# Minibinder variants against the cyclin-dependent kinases regulatory subunit

The target was the eukaryotic cyclin-dependent kinases regulatory subunit.

Target sequence: MSQQIIYSDKYSDDEFEYRHVILPKQLAKKLPARLLTETEWRALGVQQSPGWEHYERHDPEPHILLFRRALDHPYATKPPQKGTVAH

Starting binder sequence: SERFTKEAEKQIYKKLFKAEDYLHKLGDPQLGQMLMNIYSAREKQDVKKVKILVEQFIEEFVKVYGDKLENESVSETLKYMKEVLEIVENQ

A model of the two together, with the target as the first chain:
């Protein structure tokens, strides 16, 4: 059975927005023991906007890809939030 | 129009990112690829292609999900993509 790629909600600190992407274990068997280029993670079927970089391996669970995008990147915007940003 | 203003660009990306987040919850790789093609056309500054691809996304999305609008991820994806189309058409 094919399994879906699962995308987390976005979260941020003062410099970056982040998300993680969970690959099915069948796809994870194709992962090299290094950070992926954009071409490489797109070839695995990860479908997200430009500007994300694979920035860290989560060695206990290598099928979880950790992405970040600098908040000053031309494409970065405040992540959409479910619920309100109260003022 | 052959170029987006800087504000229109910002609003287009903001709305595309919102649509992307809701589309991810639906888990539809075919529409996901159509969205990636929209990003690619936008990176190439191809305004006419962006308009065409957004129209095609909406047409296909309605074909697949048009009877499921009570689902929040469905209605929000469609809403933001229609808002992108409005911006593109008003350039």
């Amino acid at each position: 059975m094919s399994q879906q790629i699962i995308y987390s909600d976005k979260y941020s600190d003062d410099e970056f927005e982040y998300r993680h992407v969970i690959l099915p274990k069948q796809l994870a068997k194709k992962l090299p023991a290094r950070l992926l280029t954009e071409t490489e993670w797109r070839a695995l079927g990860v479908q997200q906007s430009p500007g994300w970089e694979h920035y860290e391996r989560h060695d206990p669970e290598p099928h979880i890809l950790l992405f970040r995008r600098a908040l000053d990147h031309p494409y970065a915007t405040k992540p959409p939030q479910k619920g309100t940003v109260a003022h | 129009s052959e170029r987006f203003t800087k504000e229109a660009e910002k609003q287009i990306y903001k709305k595309l990112f919102k649509a992307e987040d809701y589309l991810h919850k639906l888990g539809d790789p075919q529409l996901g690829q159509m969205l990636m093609n929209i990003y690619s056309a936008r990176e190439k500054q191809d305004v006419k292609k962006v308009k065409i691809l957004v129209e095609q996304f909406i047409e296909e999305f309605v074909k697949v999900y048009g009877d499921k609008l009570e689902n929040e991820s469905v209605s929000e994806t469609l809403k933001y993509m229609k808002e992108v189309l409005e911006i593109v058409e008003n350039q």

Nothing was measured in a lab: every structure and outcome here is a computational prediction.

## Along the binder's first helix

Under K14Y, predicted affinity for the target fell sharply relative to the template, meaning the best design so far, here the starting sequence. Binder Lys14 had no lasting contact with the target, and the tyrosine variant could not be placed on the target reliably. The bulky ring may have been hard to accommodate, but no lost contact explained the fall.

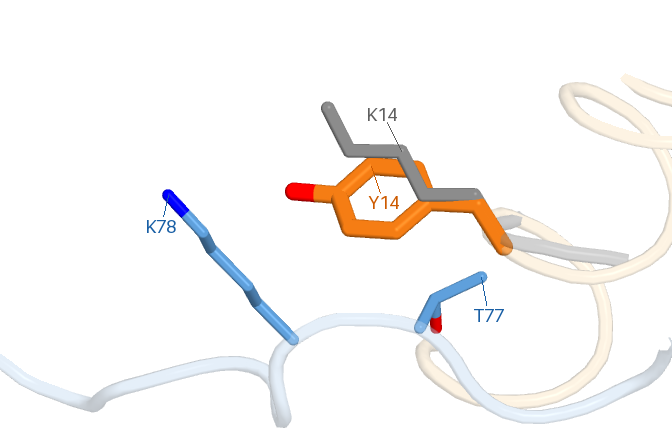
K14Y overlaid on the template's pose near target Thr77 and Lys78, with the old side chain gray, the new one orange and target residues blue. Throughout, dashed lines are the polar contacts of just the one model drawn; only those that persist from model to model count as bonds in the text.

The K14Q variant brought no real gain or loss in predicted binding and was not kept. Like lysine, glutamine formed no persistent contact. The positive charge therefore seemed dispensable, which pointed to tyrosine's size or aromatic character as the earlier problem.

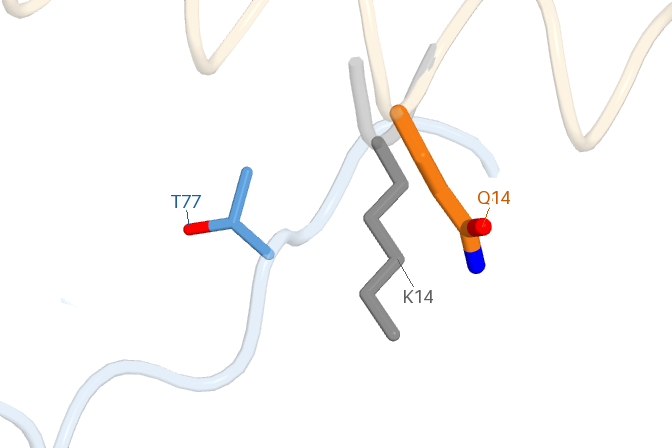
K14Q, shown with target Thr77.

For predicted binding, E20D was severely detrimental. Binder Glu20 had formed a salt bridge with target Arg19, rested against Gln48 and Ser49, and hydrogen-bonded to the Ser49 backbone. With aspartate, no dependable arrangement of the complex emerged. Aspartate keeps the charge but is one methylene shorter, so these interactions probably required glutamate's reach.

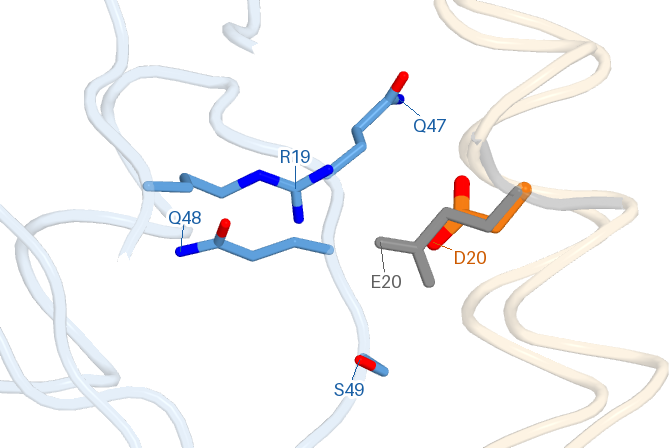
E20D overlaid on the template's pose, with target Arg19, Gln47, Gln48 and Ser49.

K25Y was predicted to make the binder far less potent than the template at binding the target. Binder Lys25 had only grazed target Asp9, yet the variant's position on the target became uncertain. Removing a positive charge near that acid may have mattered, although so faint a contact hardly accounted for so large a loss.

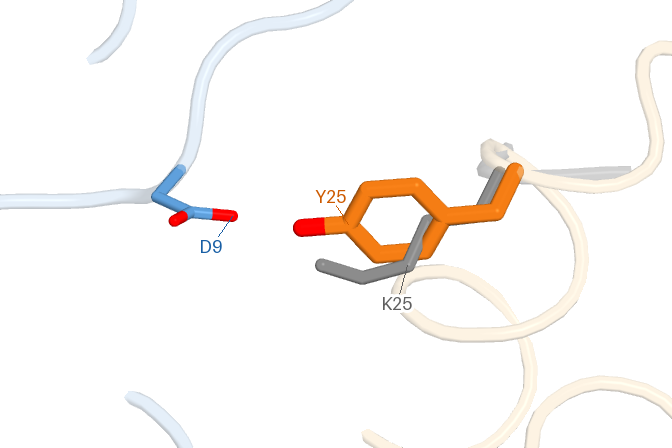
K25Y overlaid on the template's pose, with target Asp9.

Under Y22N, modelled affinity dropped steeply, and the starting sequence remained the template. Binder Tyr22 had no regular partner on the target, and the variant gave no trustworthy binding geometry, so contacts offered no explanation. One possibility is that asparagine, a small residue and a poor helix former, unsettled the binder's own fold.

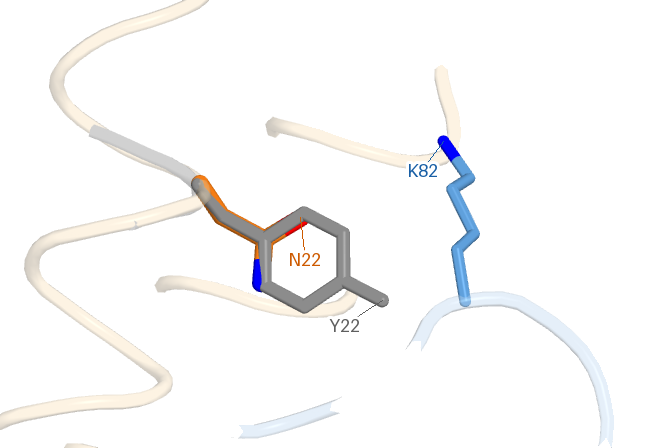
Y22N overlaid on the template's pose, with target Lys82.

## The margin of the second helix

The R42A variant was a keeper: it was predicted to bind better and became the template. Neither the binder's Arg42 nor the alanine replacing it engaged the target consistently, so the gain had no direct explanation at the interface. Alanine favors helices, and shedding a long, positively charged side chain might have eased the approach to a site bearing lysine and arginine.

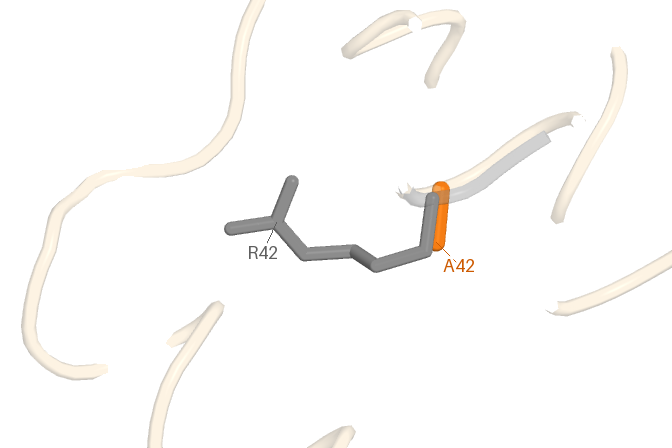
R42A on the binder, with no target residue near enough to be drawn.

## The first helix opposite target Lys10 and Tyr7

For predicted binding, F17E was beneficial, and it joined R42A in the template. Binder Phe17 had lain against target Ser49, Arg69, Tyr75 and Thr77. Glutamate kept the packing with Tyr75 and Thr77 while forming salt bridges to Lys10 and Arg69 and a hydrogen bond to Ser49. An acid apparently suited this basic, polar patch better than a ring with no charge to offer.

The neighbors adjusted too. Binder Tyr13 gained contact with target Pro74 and binder Tyr39 with target Tyr75, while binder Glu20 stopped packing against target Ser49.

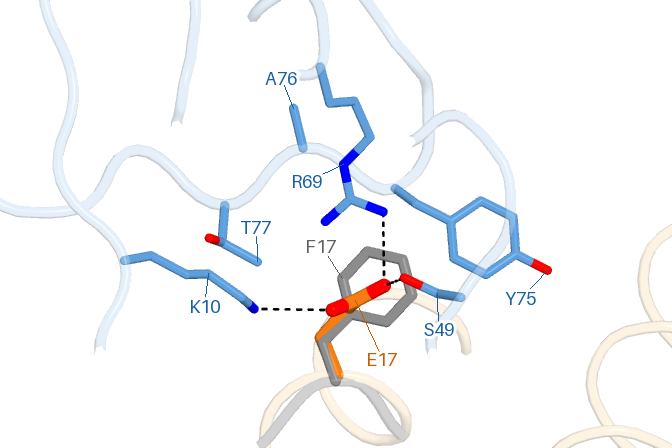
F17E among target Lys10, Ser49, Arg69, Tyr75, Ala76 and Thr77.

H24V left the binder less potent than the template in predicted binding and was set aside. Binder His24 had leaned on target Tyr7 and hydrogen-bonded to the backbone of target Gln47. Valine preserved the Tyr7 contact, but its hydrocarbon side chain cannot form that hydrogen bond, which was the likely cost.

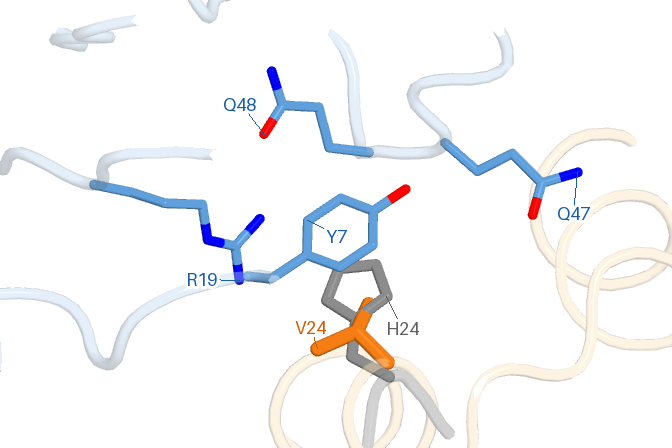
H24V, shown with target Tyr7, Arg19, Gln47 and Gln48.

## The second helix opposite target Pro50

Under Y39F, computed affinity held about steady, and the template was unchanged. Binder Tyr39 had packed against target Ser49, Pro50 and Tyr75, and phenylalanine did the same. The two residues differ only by a hydroxyl group, which seemed to contribute little here.

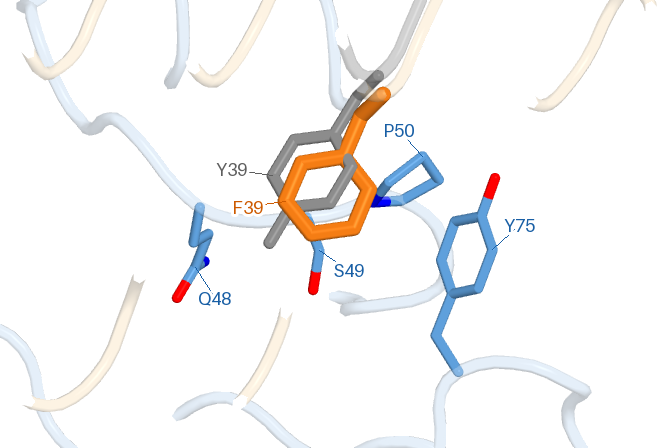
Y39F beside target Gln48, Ser49, Pro50 and Tyr75.

The Y39V variant showed neither a clear gain nor a clear loss in predicted binding, so Tyr39 stayed. The smaller valine still reached target Pro50 and Tyr75, but not Ser49. Elsewhere, binder Lys25 gained a salt bridge to target Asp9, and binder Glu43 exchanged its contact with target Pro50 for a hydrogen bond to Tyr75. An aromatic ring thus appeared optional, although these shifts may have offset a loss.

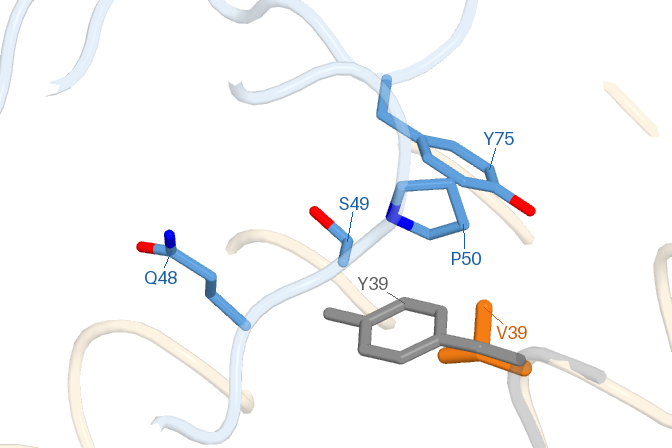
Y39V beside target Gln48, Ser49, Pro50 and Tyr75.

## The contact face of the first helix

For modelled binding, H24Y was strongly detrimental. Tyrosine retained both interactions of binder His24, the packing with target Tyr7 and the hydrogen bond to the Gln47 backbone, and also pressed against target Arg19, Gln47 and Gln48. The contacts alone therefore did not explain the loss. The larger ring may have crowded a polar site, since touching more of the target need not mean fitting it better.

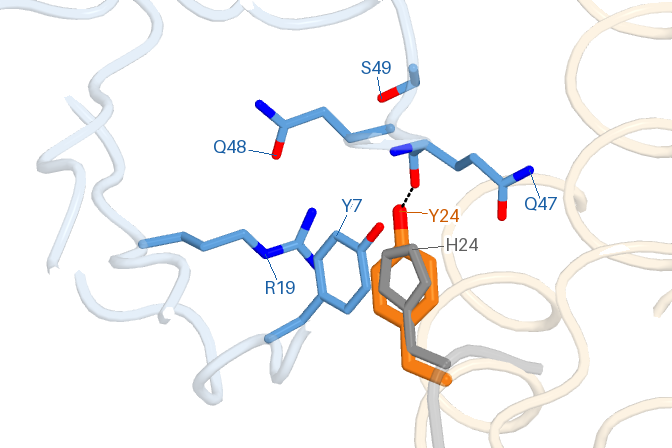
H24Y among target Tyr7, Arg19, Gln47, Gln48 and Ser49.

E17D was predicted to leave the binder about as potent as the template and was not adopted. Aspartate kept the salt bridges to target Lys10 and Arg69, the hydrogen bond to Ser49 and the packing with Tyr75 and Thr77. It added a hydrogen bond to Thr77, and binder Glu20 again rested on target Ser49. The shortening that had been so costly at position 20 was tolerated here, suggesting that charge mattered more than length.

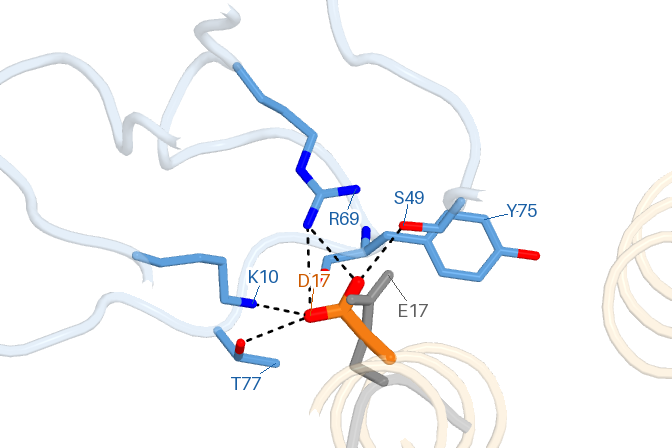
E17D among target Lys10, Ser49, Arg69, Tyr75 and Thr77.

Under H24T, predicted affinity went down, and the template kept His24. Like valine, threonine touched target Tyr7 but lacked the hydrogen bond to the Gln47 backbone, presumably because its hydroxyl could not reach. Taken with the tyrosine result, this suggested that histidine supplied the bond from a ring small enough to fit.

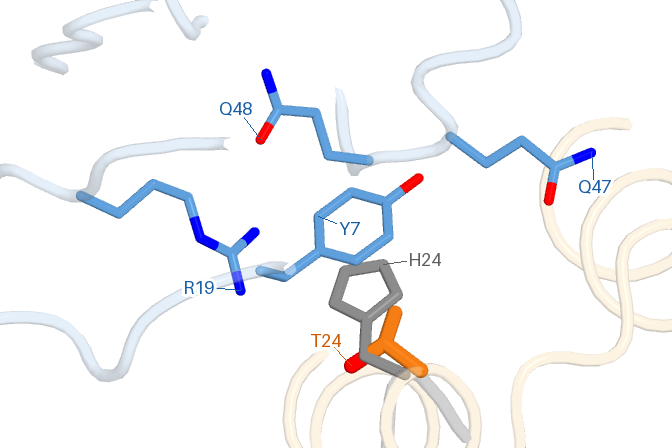
H24T, shown with target Tyr7, Arg19, Gln47 and Gln48.

## The second helix beside target Tyr75 and Gln47

The A42S variant offered no appreciable gain or loss in computed binding, so alanine was retained. Binder Ala42 only brushed target Tyr75 in this template, as did serine. Because serine is less favorable in helices, the tie suggested that the benefit of R42A came more from removing arginine than from any special property of alanine.

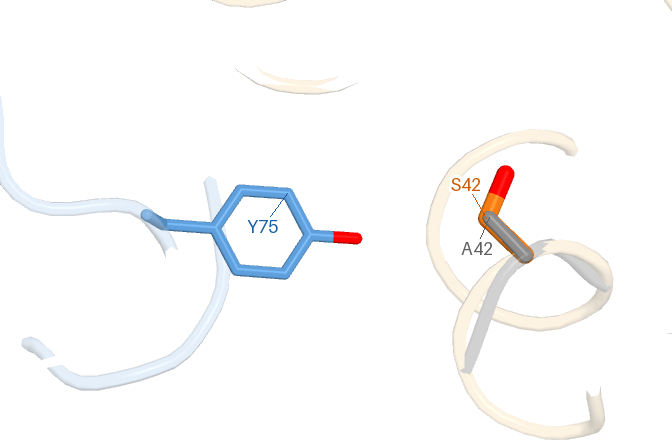
A42S, shown with target Tyr75.

For predicted binding, G32L was essentially neutral and was not carried forward. Binder Gly32 had scarcely met target Gln47, whereas leucine settled against it. Binder Glu20 and His24 gained packing with target Ser49 and Gln48 respectively, and binder Glu43 traded its contact with target Pro50 for a hydrogen bond to Tyr75. There seemed to be room for leucine, but perhaps little reward for laying a hydrocarbon against a polar glutamine.

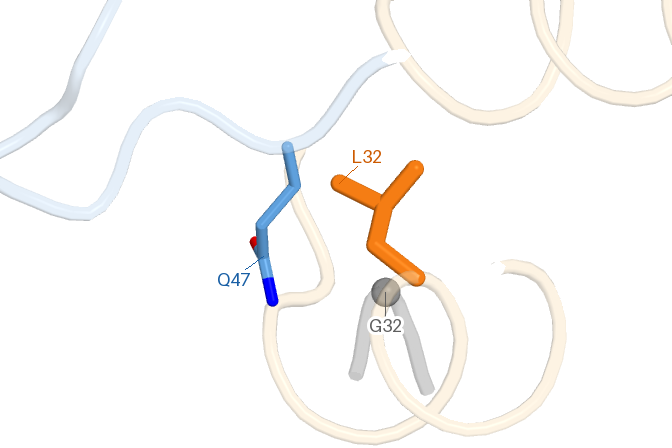
G32L beside target Gln47.

M36Y was predicted to make the binder less potent than the template and was dropped. Binder Met36 had lain along target Gln47 and Gln48, while tyrosine contacted the target's Arg42 instead. The salt bridge between binder Glu20 and target Arg19 also disappeared. Flexible methionine probably followed this loop in a way that a rigid ring could not.

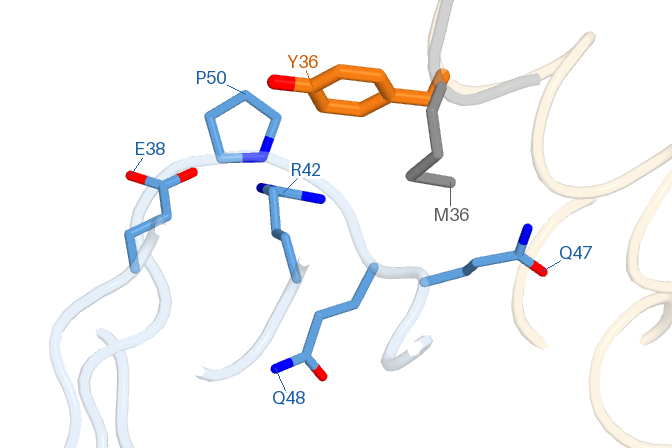
M36Y, shown with target Glu38, Arg42, Gln47, Gln48 and Pro50.

## The interface as a whole

The best design was F17E+R42A. It was predicted to bind far better than the starting sequence, and its interface was modelled with confidence.

Final binder sequence: SERFTKEAEKQIYKKLEKAEDYLHKLGDPQLGQMLMNIYSAAEKQDVKKVKILVEQFIEEFVKVYGDKLENESVSETLKYMKEVLEIVENQ

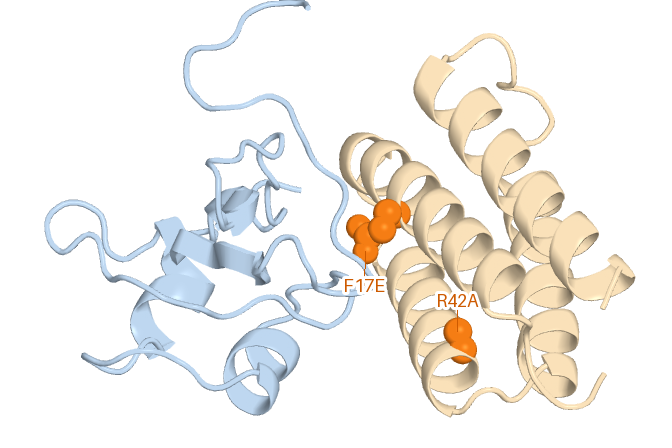
The whole final complex, with the target pale blue, the binder pale orange and the side chains changed by F17E+R42A as orange spheres.

The predictions favored an acidic face on the binder's first helix, set against target Lys10, Arg19 and Arg69. Binder position 17 accepted either glutamate or aspartate, whereas position 20 needed the longer glutamate. Binder Asp21, which was never varied, paired with target Lys10 and Arg19. At position 24, histidine was preferred over both shorter and bulkier replacements.

On the second helix, the predictions favored flexible methionine at 36 and a small residue, alanine or serine, at 42. Position 39 accepted tyrosine, phenylalanine or valine against target Pro50 and Tyr75. Binder Tyr13, Glu43 and the backbone of Pro29 also met the target, but their importance went untested.

The choices to avoid, by these predictions, were tyrosine at binder positions 14, 24, 25 or 36, aspartate at 20, asparagine at 22, valine or threonine at 24, and a return to Phe17 or Arg42. Several of these positions had little or no contact with the target, so lying outside the interface did not make a residue safe to change.